# Mutating a minibinder against a LysR family regulator

The target was a LysR family transcriptional regulator from Bacillales. Its site comprised a strand, a neighbouring helix and several loops, including the arginine-rich C-terminal tail.

Target: MELLQLRYFRTVARMEHMTKAAAELLVAQPALSKTISRLEADLGVPLFDRHGKQIRLNEFGRAFLKKVDMALALLEEGKQEVAELAGMEQGSIHLATWTLERLSEPIGKFVAQYPEVRFRITQAADEIEQMVEAGAADIGFTPMPLEGRAGINGMTVLRESLYLGVANGHRLASRKSIRLEEAAGEPFIGYKEGFPFQRMNERFLREAGIAPNFICRADEPSSIVSLVKTGLGVAMVGSCGPQSADYRRIPIEHPVCRRDFQVVWNENKYLSKAAVRFRDFLADYFKEEEAREAKNPPVQVQSPAGSYQRPSVIRRDRAAT

Starting 63-residue minibinder: MRRRRRFRVRVTLEAPVKKGGGTQTLRIEFEVELRSDDDDDDDEARIESFENDVLRMSRVALS

This is the structural model for those sequences.
């Protein structure tokens, strides 16, 4: 009995289609069929029922598959543990996040302490939890609640209040705070429909009794802010970044407009030491940041001209998928 | 008809740092997968935004 036979069996069992399984495994269908037949011969029982050209996992196959899944997962976990025991590099972290806006500084500080750790970052909107659940990402950074998601753990690391962003000349620009209903009738700048931030913002606007007129939609927080600066419309914006001469962020008294960012990971999968360190580092970073922001609310800052040190940017590879 | 496209952007940053009594090259590698609709202007803006965030990461790491 060979590991290859078990991996092939798992794929055939999942797909219940020999030709499709062969295509996914990048092997010839006769070779896959022979491999399955050898595994069945080793066990002394068939694992599939064959009805004409149809193939179905039988009761022996279902029982064996449960153990195969457990065995292959344990071997993968063991490989990860051995690599860490060997004192190799701290490894890599696959991070799923929609934006790097709140993560750029803490990631920079983290890699300064652990320069051997490599990040792979996937931008994702509403599939972050799905990626973590499937094992396609180690850690997710998400503003969405985890409600009812079995097998995923989460830790709230950042509680962010929302503001009304307006151009400096706007009628509300001089207000110390507002009720969100005071923005009724304003042209709104938002995110594309279905984006998590857009769904959250629409919920708050609905609570305020506003049927907003979204005159423009963007994909990124920086794009929202850029459009607000032109005076085109108002937007709900986070606390990240300074107030500038170009626009105002006005606190919202009512309704309470807050979003909670969570670090999420798969409860049932091994989380590498590097990933655990990063999770805990983020929690500490944002705890300190929250304390700092409470003492020194965001204020207008001058241009950062002359503060930039020359980094090296070597390669930019782009592949459409 | 609108189509979704994905882009993969790999960014490698190298900078000298002092660690453990010697000079080492800090190597920061990011592999960013972007999803977009068929709007090329939106894609370029999103890529530029992520590149700027990576540059900010490197500034922080070197400070």
């Amino acid at each position: 009995m060979e590991l290859l036979q078990l991996r092939y069996f798992r794929t055939v069992a999942r797909m219940e289609h020999m030709t499709k399984a062969a295509a996914e495994l990048l092997v010839a269908q006769p070779a896959l069929s022979k491999t399955i037949s050898r595994l069945e011969a080793d066990l002394g029982v068939p694992l599939f029922d064959r009805h004409g050209k149809q193939i179905r996992l039988n009761e022996f196959g279902r029982a064996f598959l449960k153990k195969v899944d457990m065995a292959l997962a344990l071997l993968e976990e063991g490989k990860q543990e051995v690599a860490e025991l060997a004192g190799m590099e701290q490894g890599s972290i696959h991070l799923a996040t929609w934006t790097l806006e709140r993560l750029s500084e803490p990631i920079g500080k983290f890699v300064a302490q652990y320069p051997e750790v490599r990040f792979r970052i996937t931008q994702a909107a509403d599939e972050i939890e799905q990626m973590v659940e499937a094992g396609a990402a180690d850690i997710g950074f998400t503003p969405m609640p985890l409600e009812g998601r079995a097998g995923i753990n989460g830790m709230t690391v950042l509680r962010e209040s929302l503001y009304l962003g307006v151009a400096n000349g706007h009628r509300l620009a001089s207000r110390k705070s507002i009720r969100l209903e005071e923005a009724a009738g304003e042209p709104f700048i938002g995110y594309k429909e279905g984006f998590p931030f857009q769904r959250m913002n629409e919920r708050f606007l609905r609570e305020a009794g506003i049927a907003p007129n979204f005159i423009c939609r963007a994909d990124e927080p920086s794009s929202i802010v850029s459009l607000v600066k032109t005076g085109l419309g108002v937007a709900m914006v986070g606390s990240c970044g300074p107030q500038s001469a170009d626009y105002r962020r006005i606190p919202i008294e009512h309704p309470v407009c807050r979003r909670d960012f969570q670090v999420v990971w798969n409860e049932n999968k091994y989380l590498s030491k590097a990933a655990v360190r990063f999770r805990d580092f983020l929690a500490d970073y944002f705890k300190e940041e929250e304390a700092r922001e409470a003492k020194n609310p965001p204020v207008q800052v001058q241009s950062p001209a002359g503060s930039y040190q020359r980094p090296s940017v070597i390669r930019r590879d782009r592949a459409a998928t | 008809m609108r189509r979704r496209r994905r882009f993969r952007v790999r960014v490698t940053l190298e900078a000298p740092v002092k660690k453990g009594g010697g000079t080492q090259t800090l190597r920061i590698e990011f592999e960013v997968e972007l999803r977009s609709d068929d709007d090329d202007d939106d894609d370029e803006a999103r890529i530029e935004s992520f590149e700027n965030d990576v540059l900010r990461m490197s500034r922080v790491a070197l400070s």

The binder's first strand paired with the tail and its second with the target's strand, while its helix lay against the target's Leu100 and Ser104. All structures and effects on binding were computed, not measured. Each mutant was compared with its parent, the best design so far.

## Glu44Ile, Arg46Val

With glutamate 44 to isoleucine and arginine 46 to valine, predicted affinity fell sharply. Glu44 had formed salt bridges with the target's Arg316 and Arg318, and Arg46 with its Glu220. Aliphatic side chains cannot replace these, perhaps explaining why no reliable complex emerged.

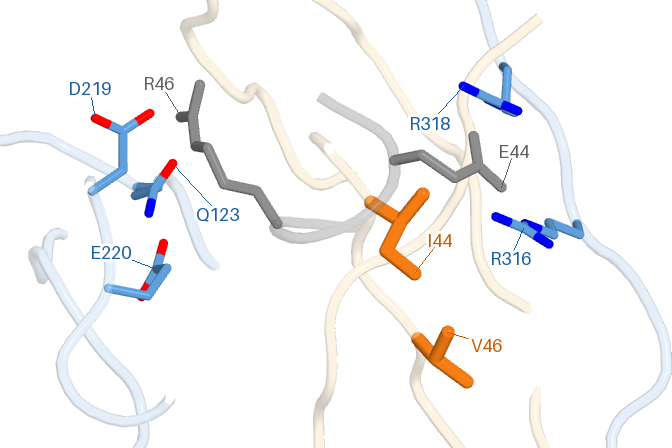
Glu44Ile and Arg46Val on the parent's pose (old side chains gray, new orange), with the target's Glu220, Arg316 and Arg318 in blue. Throughout, dashed lines are the polar contacts of just the one model drawn; the text goes by what most predictions agree on, which may be fewer bonds.

## Glu44Gln, Arg56Phe

Glutamate 44 to glutamine and arginine 56 to phenylalanine made predicted binding neither tighter nor looser. Gln44 only grazed the target's Arg316, while Phe56 rested on its Ser104 and Glu105. The Glu44 salt bridges looked dispensable, unless the ring compensated for them.

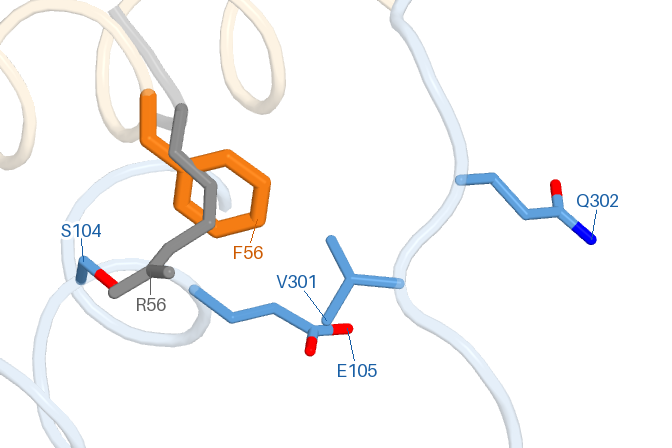
Arg56Phe on the mutant's pose, near the target's Ser104 and Glu105.

## Leu13Phe, Glu14Gln, Arg56Val

Leucine 13 to phenylalanine, glutamate 14 to glutamine and arginine 56 to valine yielded a far looser binder in the prediction. Leu13 had touched the target's Val313, while Glu14 and Arg56 had hydrogen-bonded to its backbone at Ser312 and Glu101. Extra bulk may have disturbed the tail pairing, but the mutant could not be placed confidently.

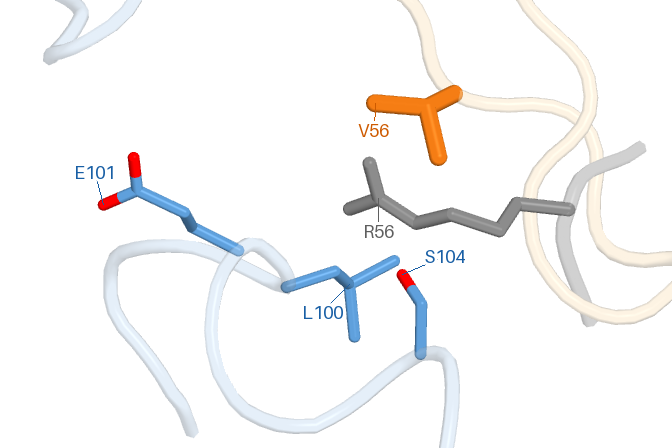
Arg56Val on the parent's pose, near the target's Glu101 and Ser104.

## Arg46Leu, Ile47Trp, Arg56Glu

Swapped into the parent, arginine 46 to leucine, isoleucine 47 to tryptophan and arginine 56 to glutamate impaired predicted binding. The pose was uncertain. Possible causes included losing the salt bridge to the target's Glu220 and crowding its Arg316, where Ile47 had rested.

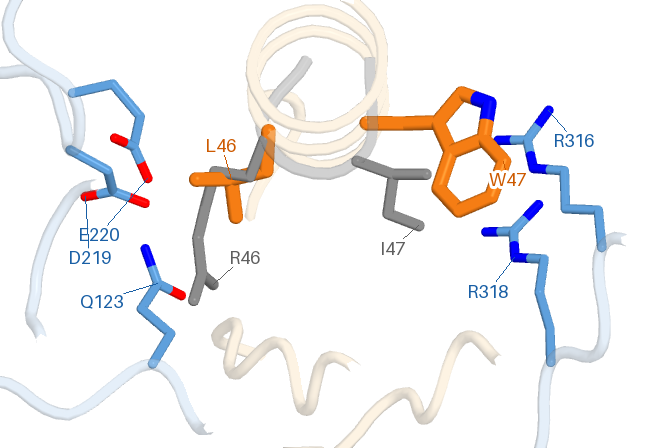
Arg46Leu and Ile47Trp on the parent's pose, near the target's Glu220 and Arg316.

## Arg10Pro, Arg59Glu

Arginine 10 to proline and arginine 59 to glutamate sent predicted binding far up. Arg10 had held the target's Asp317 through backbone pairing and a salt bridge; proline, lacking an amide hydrogen, merely brushed it. Position 59 lost contact with the target's Tyr308.

The binder shifted, bringing Pro16 and Ile28 onto the target's Pro311 and Phe119. This repacking may have outweighed the losses, though neither mutation could be credited alone. The mutant became the parent.

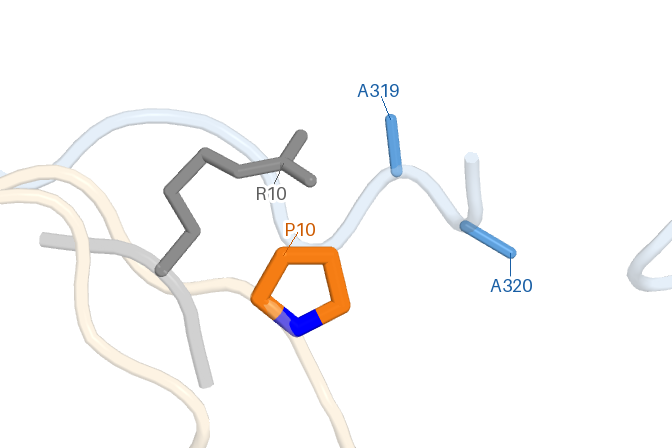
Arg10Pro on the mutant's pose, near the target's Ala319 and Ala320.

## Glu29Leu, Arg56Tyr

As for glutamate 29 to leucine and arginine 56 to tyrosine, computed binding suffered badly. Glu29 had paired with the target's strand and lain against its Arg120, while Arg56 had bridged to its Glu105. No convincing pose remained, possibly because charge complementarity was lost.

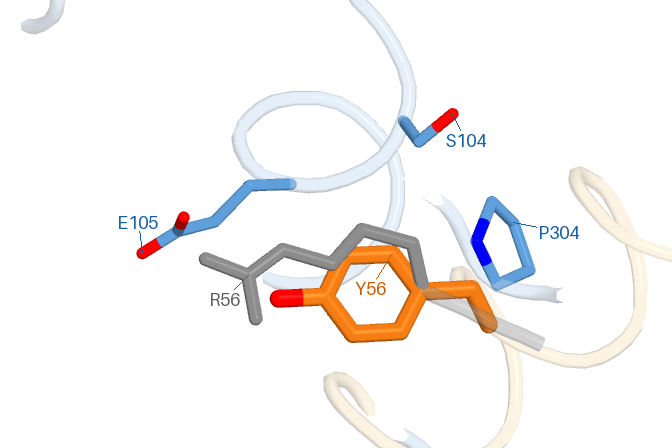
Arg56Tyr near the target's Ser104, Glu105 and Pro304.

## Pro10Arg, Thr23Val, Glu59Arg

With proline 10 to arginine, threonine 23 to valine and glutamate 59 to arginine, predicted affinity dropped steeply. The pose shifted, and the restored Arg10 sat near the target's Arg315, a plausible repulsion. Packing against the target's Pro311 and Val313 disappeared, and neither Val23 nor Arg59 found a stable partner.

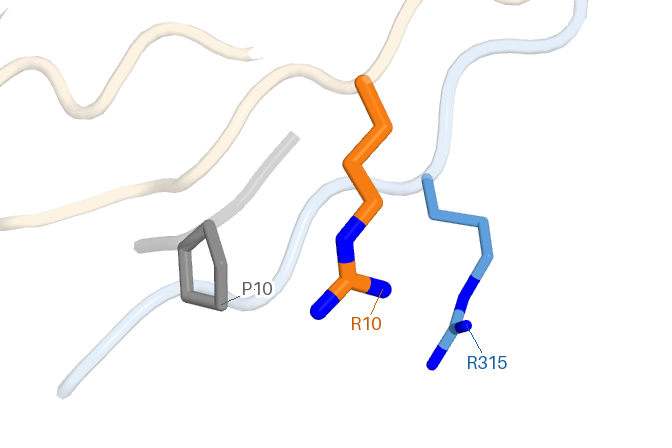
Pro10Arg on the mutant's pose, near the target's Arg315.

## Ile28Met, Asp42Ser, Arg56Met

Isoleucine 28 to methionine, aspartate 42 to serine and arginine 56 to methionine made modelled binding much looser. In a shifted pose, residue 28 left the target's Phe119 and Ile121 for Val111. Ser42 hydrogen-bonded to the target's Lys192 and Asp219, apparently too little to offset the altered packing and lost salt bridges to its Lys192 and Glu105.

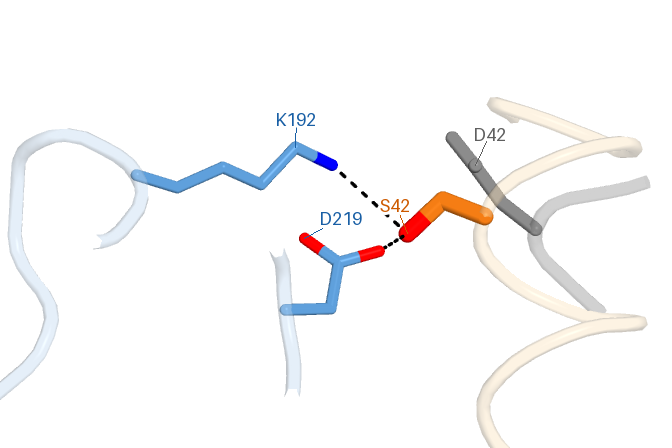
Asp42Ser near the target's Lys192 and Asp219.

## Arg3Lys, Phe50Tyr, Glu59Ile

Arginine 3 to lysine, phenylalanine 50 to tyrosine and glutamate 59 to isoleucine yielded far weaker predicted binding. Phe50 had nestled against the target's Leu100 and Gln123, where a hydroxyl might be costly to bury. Without a trustworthy pose, the cause stayed unresolved.

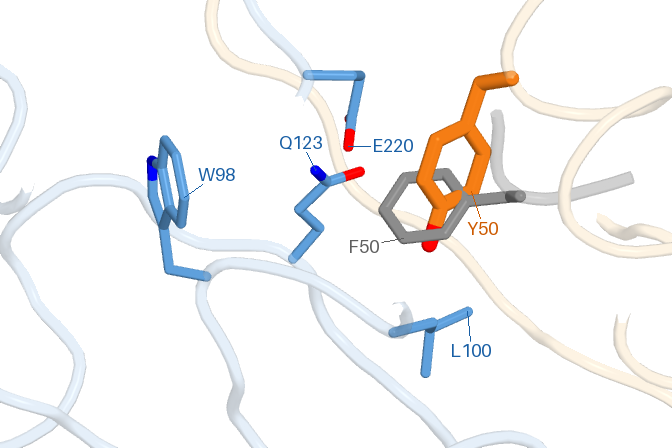
Phe50Tyr near the target's Trp98, Leu100 and Gln123.

## Asp43Val, Ser49Tyr, Leu55Ala

Introduced into the parent's helix, aspartate 43 to valine, serine 49 to tyrosine and leucine 55 to alanine greatly boosted predicted binding. Tyr49 kept serine's contact with the target's Glu220 and added a hydrogen bond to its Ser223. Ala55 only skimmed the tail where leucine had packed, and position 43 still had no consistent partner. Tyrosine's longer reach offered a plausible explanation, but was never tested alone. All three mutations were carried forward.

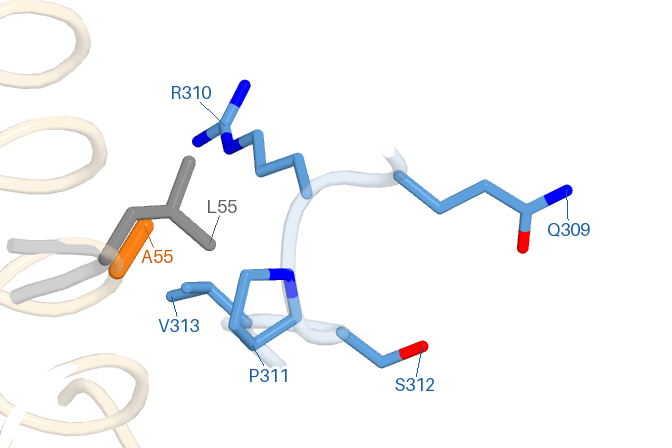
Leu55Ala near the target's Pro311, Ser312 and Val313.

## Glu31Phe, Glu33Gln, Glu51Thr

Glutamate 31 to phenylalanine, glutamate 33 to glutamine and glutamate 51 to threonine took computed binding far below the parent's. Glu31 had hydrogen-bonded to the target's Thr122, Glu33 had touched its Trp98 and Gln123, and Glu51 had bridged to its Arg315. The mutant had no dependable pose, perhaps because both strand and tail contacts were disturbed.

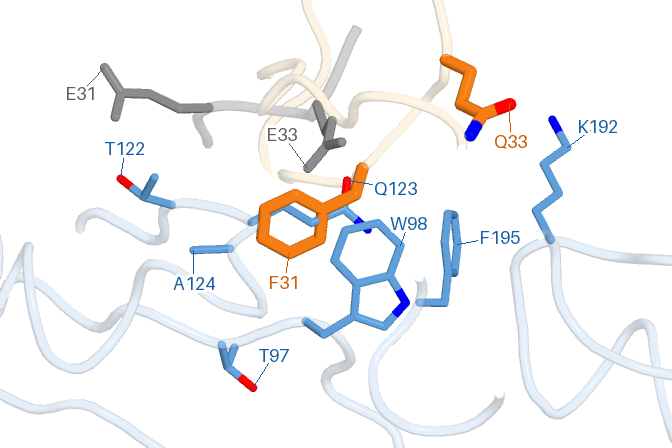
Glu31Phe and Glu33Gln on the parent's pose, near the target's Trp98, Thr122 and Gln123.

## Glu31Asp, Arg56Tyr

For glutamate 31 to aspartate and arginine 56 to tyrosine, predicted binding suffered heavily, leaving the pose undefined. Aspartate, shorter and a poorer strand former, may have weakened the pairing with the target's Ile121 and Gln123. Tyrosine could not keep the salt bridge to its Glu105.

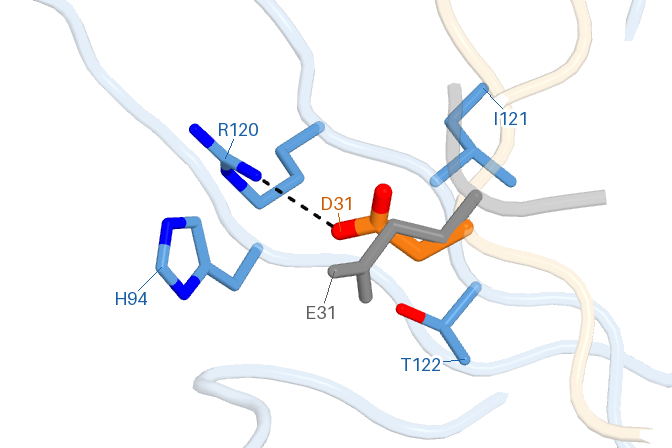
Glu31Asp near the target's Arg120, Ile121 and Thr122.

## Arg6Leu, Phe7Val, Glu59Ile

With arginine 6 to leucine, phenylalanine 7 to valine and glutamate 59 to isoleucine, expected affinity plunged. The binder shifted, placing Leu6 on the target's Thr122 and Val7 on its Arg318 and Ala319. This packing apparently failed to replace Arg6's salt bridge to the target's Glu127 and the hydrogen bond Glu59 had by then acquired with its Tyr308.

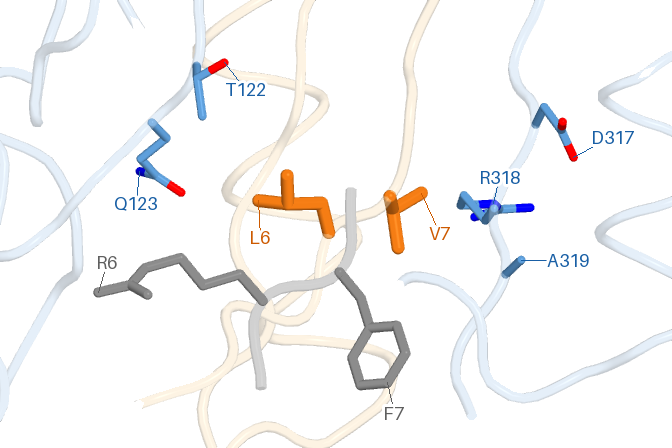
Arg6Leu and Phe7Val on the mutant's pose, near the target's Thr122, Arg318 and Ala319.

## Arg35Trp, Arg56Tyr

Arginine 35 to tryptophan and arginine 56 to tyrosine left predicted binding about the same, and the parent was kept. Both rings preserved the arginines' packing, Trp35 against the target's Phe195 and Tyr56 against its Ser104 and Glu105. This tolerance suggested that the earlier Tyr56 mutants had suffered mainly from their mutations at binder positions 29 and 31.

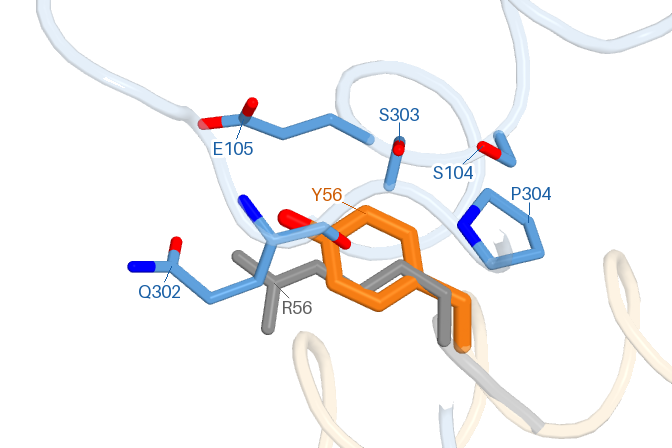
Arg56Tyr near the target's Ser104, Glu105 and Pro304.

## The final design and the target's preferences

The best design combined arginine 10 to proline, aspartate 43 to valine, serine 49 to tyrosine, leucine 55 to alanine and arginine 59 to glutamate. It was predicted to bind far better than the start, through a confidently modelled interface.

Final minibinder: MRRRRRFRVPVTLEAPVKKGGGTQTLRIEFEVELRSDDDDDDVEARIEYFENDVARMSEVALS

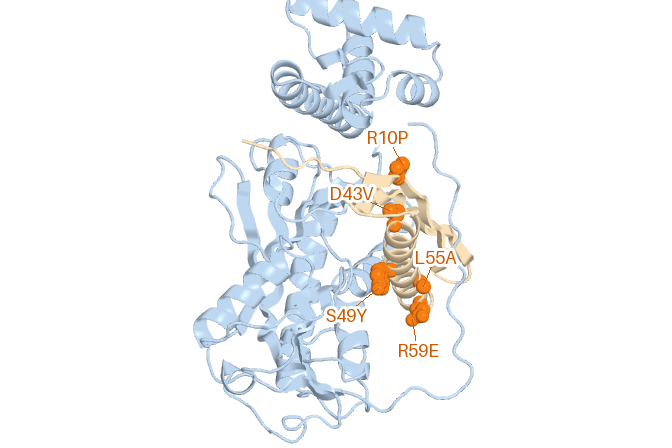
The final complex, with the target pale blue, the binder pale orange and mutated side chains as orange spheres.

The predictions favored a binder that paired with both the target's strand and its tail, using Glu29 and Glu31 along the strand and Glu14, Glu44 and Glu51 against the tail's arginines. Hydrophobic Ile28, Phe30, Phe50 and Met57 covered the target's Leu100, Ile107, Phe119 and Ile121. At the edges, Arg6, Arg46, Tyr49 and Glu59 supplied polar partners for the target's Glu127, Asp219, Ser223 and Tyr308, respectively. Binder position 56 appeared to accept either arginine or an aromatic ring.

Because mutations always came in groups, preferences at single positions remained inferences. On that footing, the predictions argued against restoring arginine at binder position 10 beside the basic tail, replacing Glu29 or Glu31, altering Ile28 or Phe50, and putting aliphatic side chains at 6, 46 or 59.